# Fitting a minibinder to a Nanohalobia glutaredoxin

The surface our binder covers on this glutaredoxin from Candidatus Nanohalobia runs from the start of a helix, across a polar loop, to a neighboring strand and the loop beyond it. The binder is a helical protein of 92 residues. Every structure and outcome here is computed, and nothing has been measured.

Target sequence: MSEEIEVFTTPTCPYCTKIKKWLDENNHSYKEHNVGEDKEQAKRMIQRTGQRGVPQTFIGDETVLGFQPDKIEKAIQKEIES

Starting binder: SLEDLYNRLSDDQKAIAHVFMETLELIPMDEIAERSPELARRIRDVMREAMRDAERVFRRALENDDQEGMQEIFEVNREMNREINRIIREAQ

This is the structural model for those sequences.
Amino acid sequence: MSEEIEVFTTPTCPYCTKIKKWLDENNHSYKEHNVGEDKEQAKRMIQRTGQRGVPQTFIGDETVLGFQPDKIEKAIQKEIES
Amino acid sequence: SLEDLYNRLSDDQKAIAHVFMETLELIPMDEIAERSPELARRIRDVMREAMRDAERVFRRALENDDQEGMQEIFEVNREMNREINRIIREAQ
């Protein structure tokens, strides 16, 4: 299993729901971090990207901010090829 | 208003701009104000400036129909966070 996708979310974020649905529909496994509850993951997210807002998707060394499925797919393909 | 401009964005533009809108809601202003009304005022001024910058980004995106131009919102957000962190650090 190649689980290098992490999604940072809050429970009330509509685009967080959309990104999880997109990942599920495209058969991408991911680990979800609820940044409202997990302060250490919220800190890690902010330190890496400089952004507090969600959703954020980490794909290996790549990061995608907001709901940008084309960029997520491109980042996933890049990680597969490396 | 920022919210009015945001509501006029396309769905693809909103999917990017939403990160900035969520950032504003995530700042714990009630907690900050309870501890220091002066810090809250300073941080609110930084947020207000960032909102004006975001309005300019949203306007340009609407005028140019340019999805890549919306990526500028992440720099506005980063600068806002940097200034807020500076204010908090100076108060310690």

Initially, binder helix 2 lies along target Y15, F67 and R52 through P55, while helix 5 meets target G50 through R52, L65 and Q68. Each candidate mutates the parent sequence, the best binder so far, and is compared with it.

## Helix 2 and its neighbors

The predicted affinity conferred by A15->V/H18->Y trails that of the parent sequence. Binder A15 rests against target Y15 and F67, while H18 touches target Y15 and P55 and hydrogen-bonds to the target's V54 backbone. The candidate has no reliable pose. Both replacements are larger, so crowding is plausible, though neither can be blamed individually.

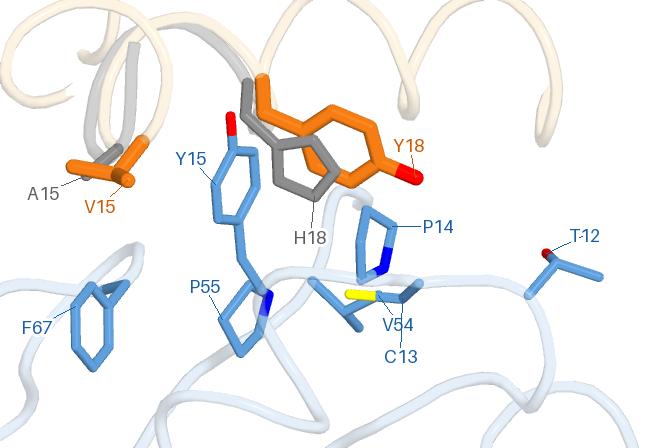
H18->Y/A15->V near target Y15, V54, P55 and F67, with old side chains gray, new ones orange and target residues blue. Each close-up shows one of several predicted models, with close polar atoms joined by dashes; the discussion ignores those that don't recur across predictions.

H18->S is predicted to favor complex formation. Serine keeps the contact with target Y15 but gives up P55 and the V54 hydrogen bond. Elsewhere, binder D11 gains a backbone hydrogen bond with target Y15, and binder E68 loses its salt bridge to target K71. A smaller side chain may let the helix settle more comfortably. This candidate becomes the parent sequence.

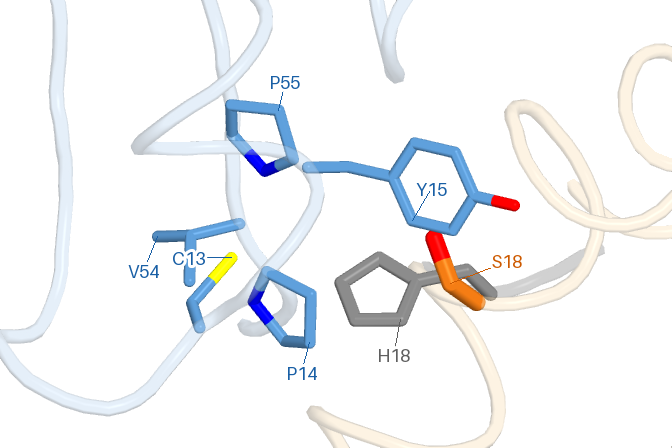
H18->S beside target P14, Y15, V54 and P55.

The expected consequence of E22->W/F74->M is weakened binding. Binder position 22 trades packing against target V54 for contacts with C13 and P14 and a hydrogen bond to T12. Position 74 still touches target L65 but loses its backbone hydrogen bond with Q51, and binder N77 stops packing against Q51 too. The new contacts apparently do not repay these losses, and the pair is dropped.

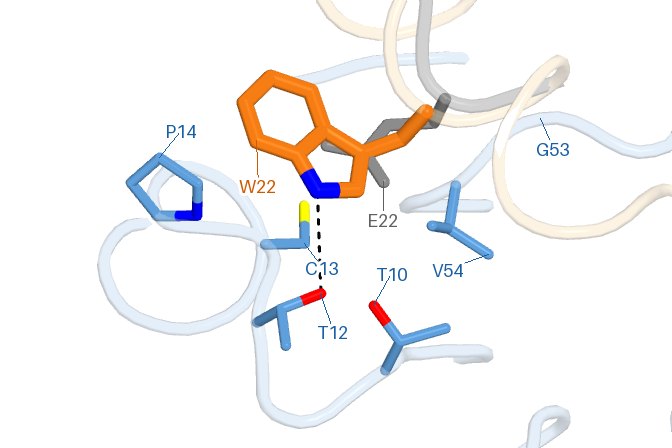
E22->W near target T12, C13, P14 and V54.

The modelled affinity conferred by V19->G falls far below the parent's. Binder V19 sits against target G53, and with glycine no convincing complex emerges. Removing the side chain probably leaves a gap, and glycine's flexibility may also destabilize the helix.

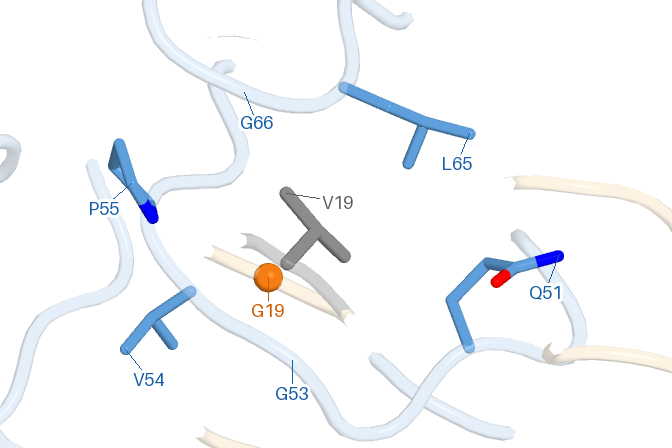
V19->G near target G53, V54 and L65.

N7->D/S18->H/I84->V is predicted to disfavor complex formation. Binder position 7 has no stable target contact either way, and position 84 loses its faint touch on target R52. The restored histidine packs against target P14 and Y15, whereas serine touches only Y15. The result fits the earlier preference for serine, although the other mutations could contribute.

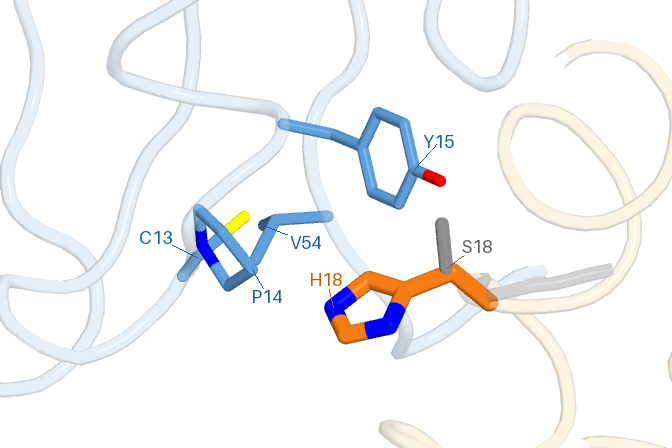
S18->H beside target P14 and Y15.

K14->Q/S18->N has the computed consequence of weaker binding. Both binder positions still touch target Y15, and the glutamine adds a hydrogen bond to it. Binder E22 also gains target C13, and binder N81 bonds to the target's G50 backbone. These gains do not explain the decline, though asparagine may be too bulky here. The parent stays.

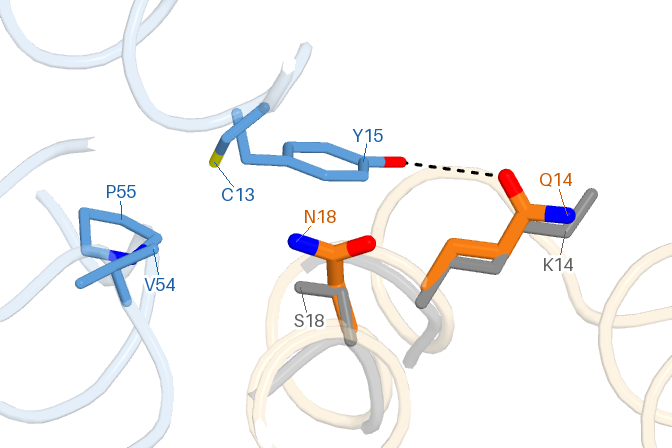
S18->N/K14->Q near target C13, Y15 and V54.

## Helix 4

The predicted affinity conferred by F58->M roughly equals the parent's. Neither side chain makes lasting contact with the target, and one hydrophobic residue replaces another. The backbone hydrogen bond between binder D11 and target Y15 disappears at little apparent cost. The parent keeps F58.

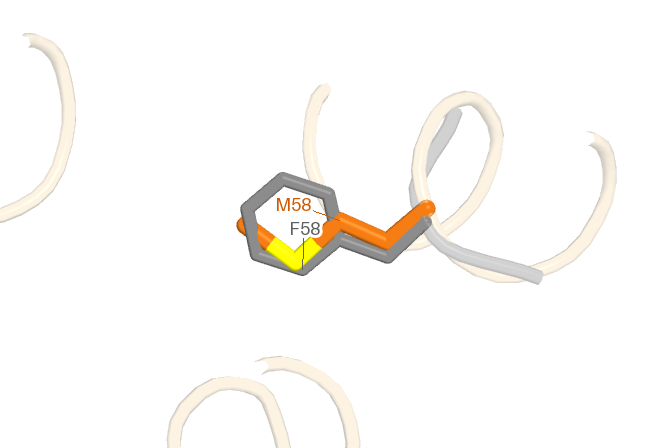
F58->M, with no target residue close enough to draw.

R41->E is expected to leave complex formation essentially unaffected. It reverses a charge, but neither residue engages the target, which probably explains the indifference. It is not carried forward.

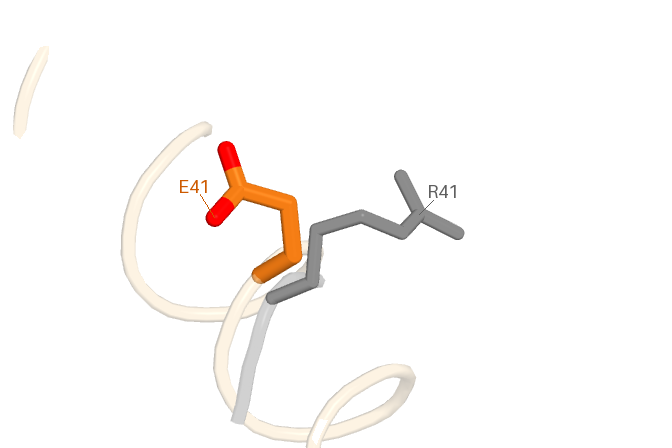
R41->E, with no target residue near enough to show.

## Across helices 2, 4 and 5

The predicted consequence of E25->R/I84->V is strengthened binding. Binder position 25 has no persistent partner before or after, and position 84 still just grazes target R52. The contacts shift elsewhere on helix 2: V19 moves from target G53 to L65, E22 gains target C13, and I16 leaves target Q68. Binder A15 swaps its backbone hydrogen bond with target F67 for one with Y15.

The helix may be seated better, but neither mutation can take sole credit, and I84->V has already appeared in a losing combination. Both enter the parent sequence.

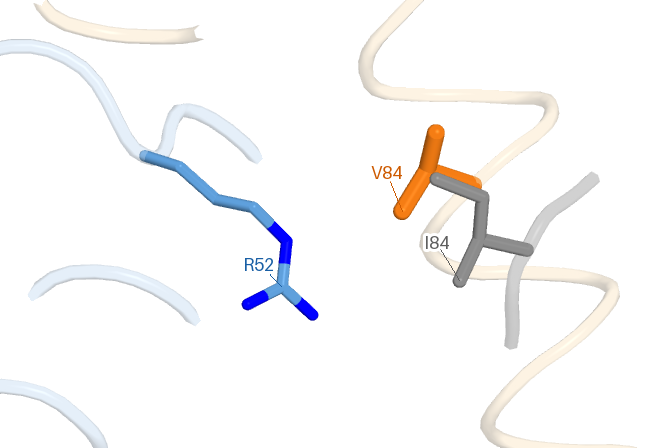
I84->V beside target R52.

The computed affinity conferred by I43->V/E49->D/F74->Y exceeds the parent's. Binder positions 43 and 49 stay out of steady contact. F74 packs against target L65, whereas tyrosine only brushes L65 and Q68. Its hydroxyl might suit this partly polar edge, but the contacts offer no clear explanation. All three mutations carry forward.

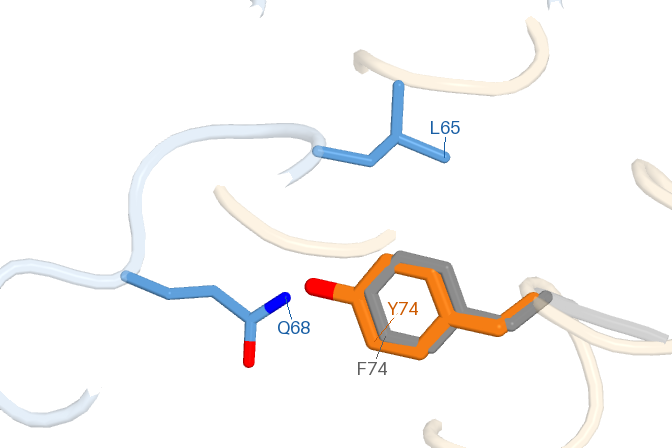
F74->Y near target L65 and Q68.

V19->W is predicted to strongly disfavor complex formation. Binder V19 touches target L65, while tryptophan spreads across Q51, G53, V54, L65 and G66. That wider reach probably reflects a large ring wedged into a small space. With glycine also faring badly, the site seems to need a modest side chain.

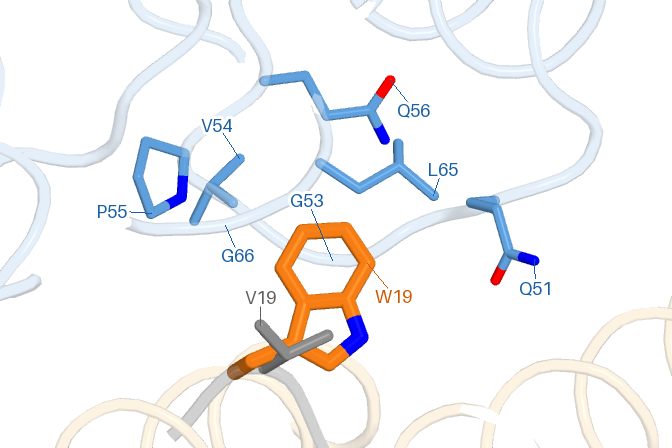
V19->W among target Q51, G53, V54, L65 and G66.

## The polar loop and the periphery

For K14->Y/N81->Q/N85->Q, the modelled consequence is greatly weakened binding. In the parent, K14 lies against target Y15, N81 hydrogen-bonds to target Q51 and the R52 backbone, and N85 bonds to target R52 and the G50 backbone. The candidate finds no dependable pose. Glutamine keeps the amide but adds a carbon, which may misplace these bonds, although the tyrosine could also be responsible.

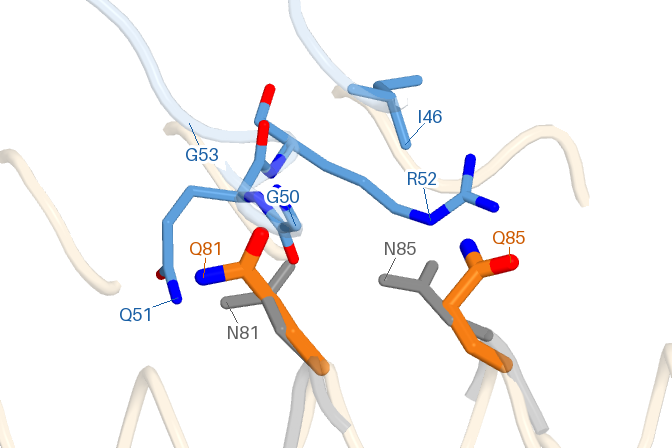
N81->Q/N85->Q near target G50, Q51 and R52, with the candidate laid onto the earlier design's pose.

The affinity conferred by D65->P is predicted to be about the same as the parent's. This binder loop position has no steady target contact with either residue, and loops often accommodate proline. The parent retains D65.

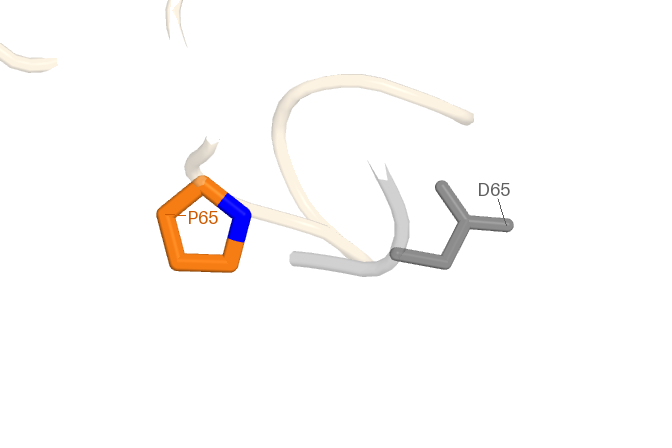
D65->P, with the old binder laid onto the new pose and no target residue close enough to draw.

Y6->M/E31->D/N85->S is expected to work heavily against complex formation. Binder Y6 grazes target Y15, E31 forms a salt bridge with target K39, and N85 bonds to target G50 and R52. No trustworthy pose remains. Aspartate and serine may be too short to reach those partners, but their effects cannot be separated.

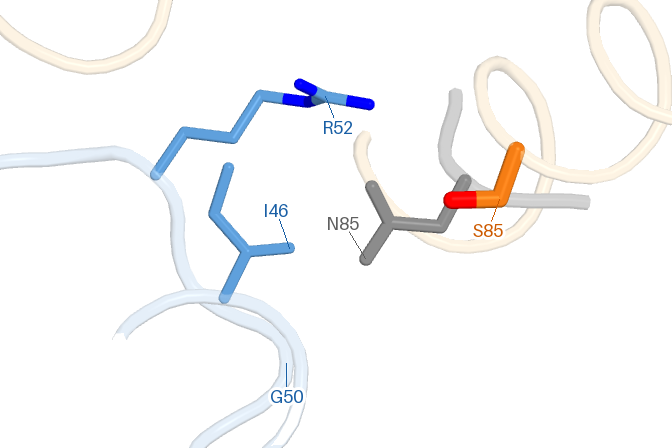
N85->S near target I46, G50 and R52.

The computed consequence of S18->H/L26->F/N85->D is much weaker binding, again without a credible pose. In the parent, S18 touches target Y15, L26 nestles against target T10, G53 and V54, and N85 bonds to the polar loop. Histidine and phenylalanine add bulk, while aspartate cannot donate a hydrogen bond to a backbone carbonyl as asparagine can. Any of these could hurt.

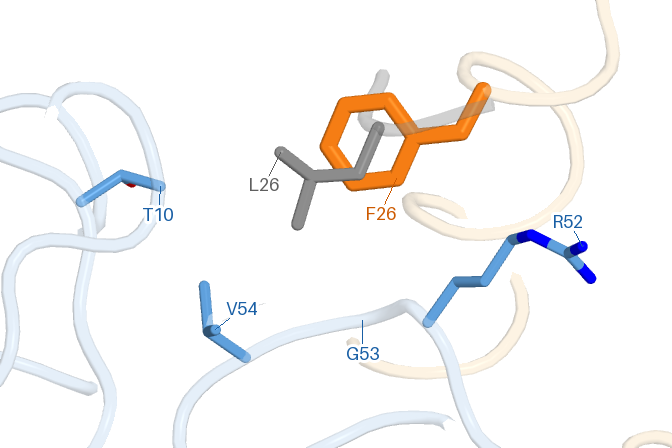
L26->F among target T10, R52, G53 and V54.

The predicted affinity conferred by R41->E, now on the updated parent, roughly matches that parent's. The position still makes no sustained target contact, and R41 stays.

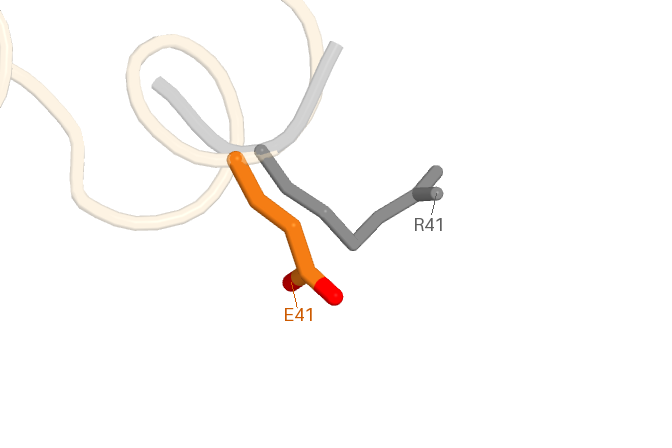
R41->E, with no target residue within drawing range.

## What this surface wants

The best design carries H18->S/E25->R/I43->V/E49->D/F74->Y/I84->V. It is predicted to bind far better than the starting binder, with a confidently modelled interface.

Final binder: SLEDLYNRLSDDQKAIASVFMETLRLIPMDEIAERSPELARRVRDVMRDAMRDAERVFRRALENDDQEGMQEIYEVNREMNREVNRIIREAQ

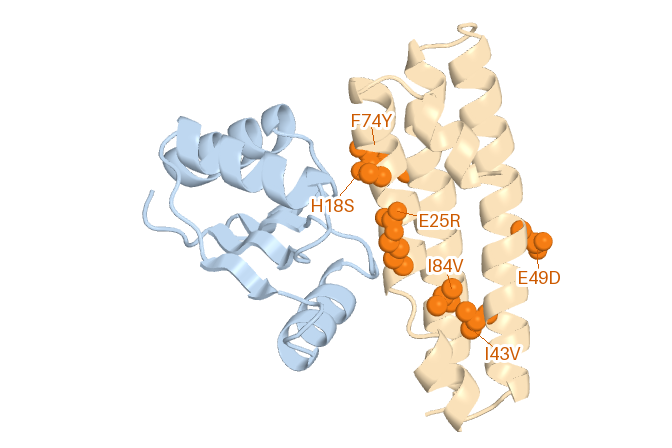
The final complex, with the target pale blue, the binder pale orange and side chains that differ from the start as orange spheres.

The predictions favor compact side chains on binder helix 2, most clearly serine over histidine at 18, beside target Y15, and valine over glycine or tryptophan at 19, against target L65. Around them, binder D11, K14 and A15 meet target Y15, while E22, T23 and L26 cover target T10, C13, G53 and V54.

On helix 5, the favored design uses asparagines at 77, 81 and 85 to hydrogen-bond with target G50 through R52, with V84 against R52. Binder E31 supplies a negative charge opposite target K39. Every candidate replacing N85 fares much worse in prediction, though always alongside other mutations.

The models argue against extra bulk on helix 2's contact face, emptying position 19 or disturbing the asparagines. They tolerate the substitutions tried at binder positions 41, 58 and 65, and they do not reward a candidate simply for touching more of the target.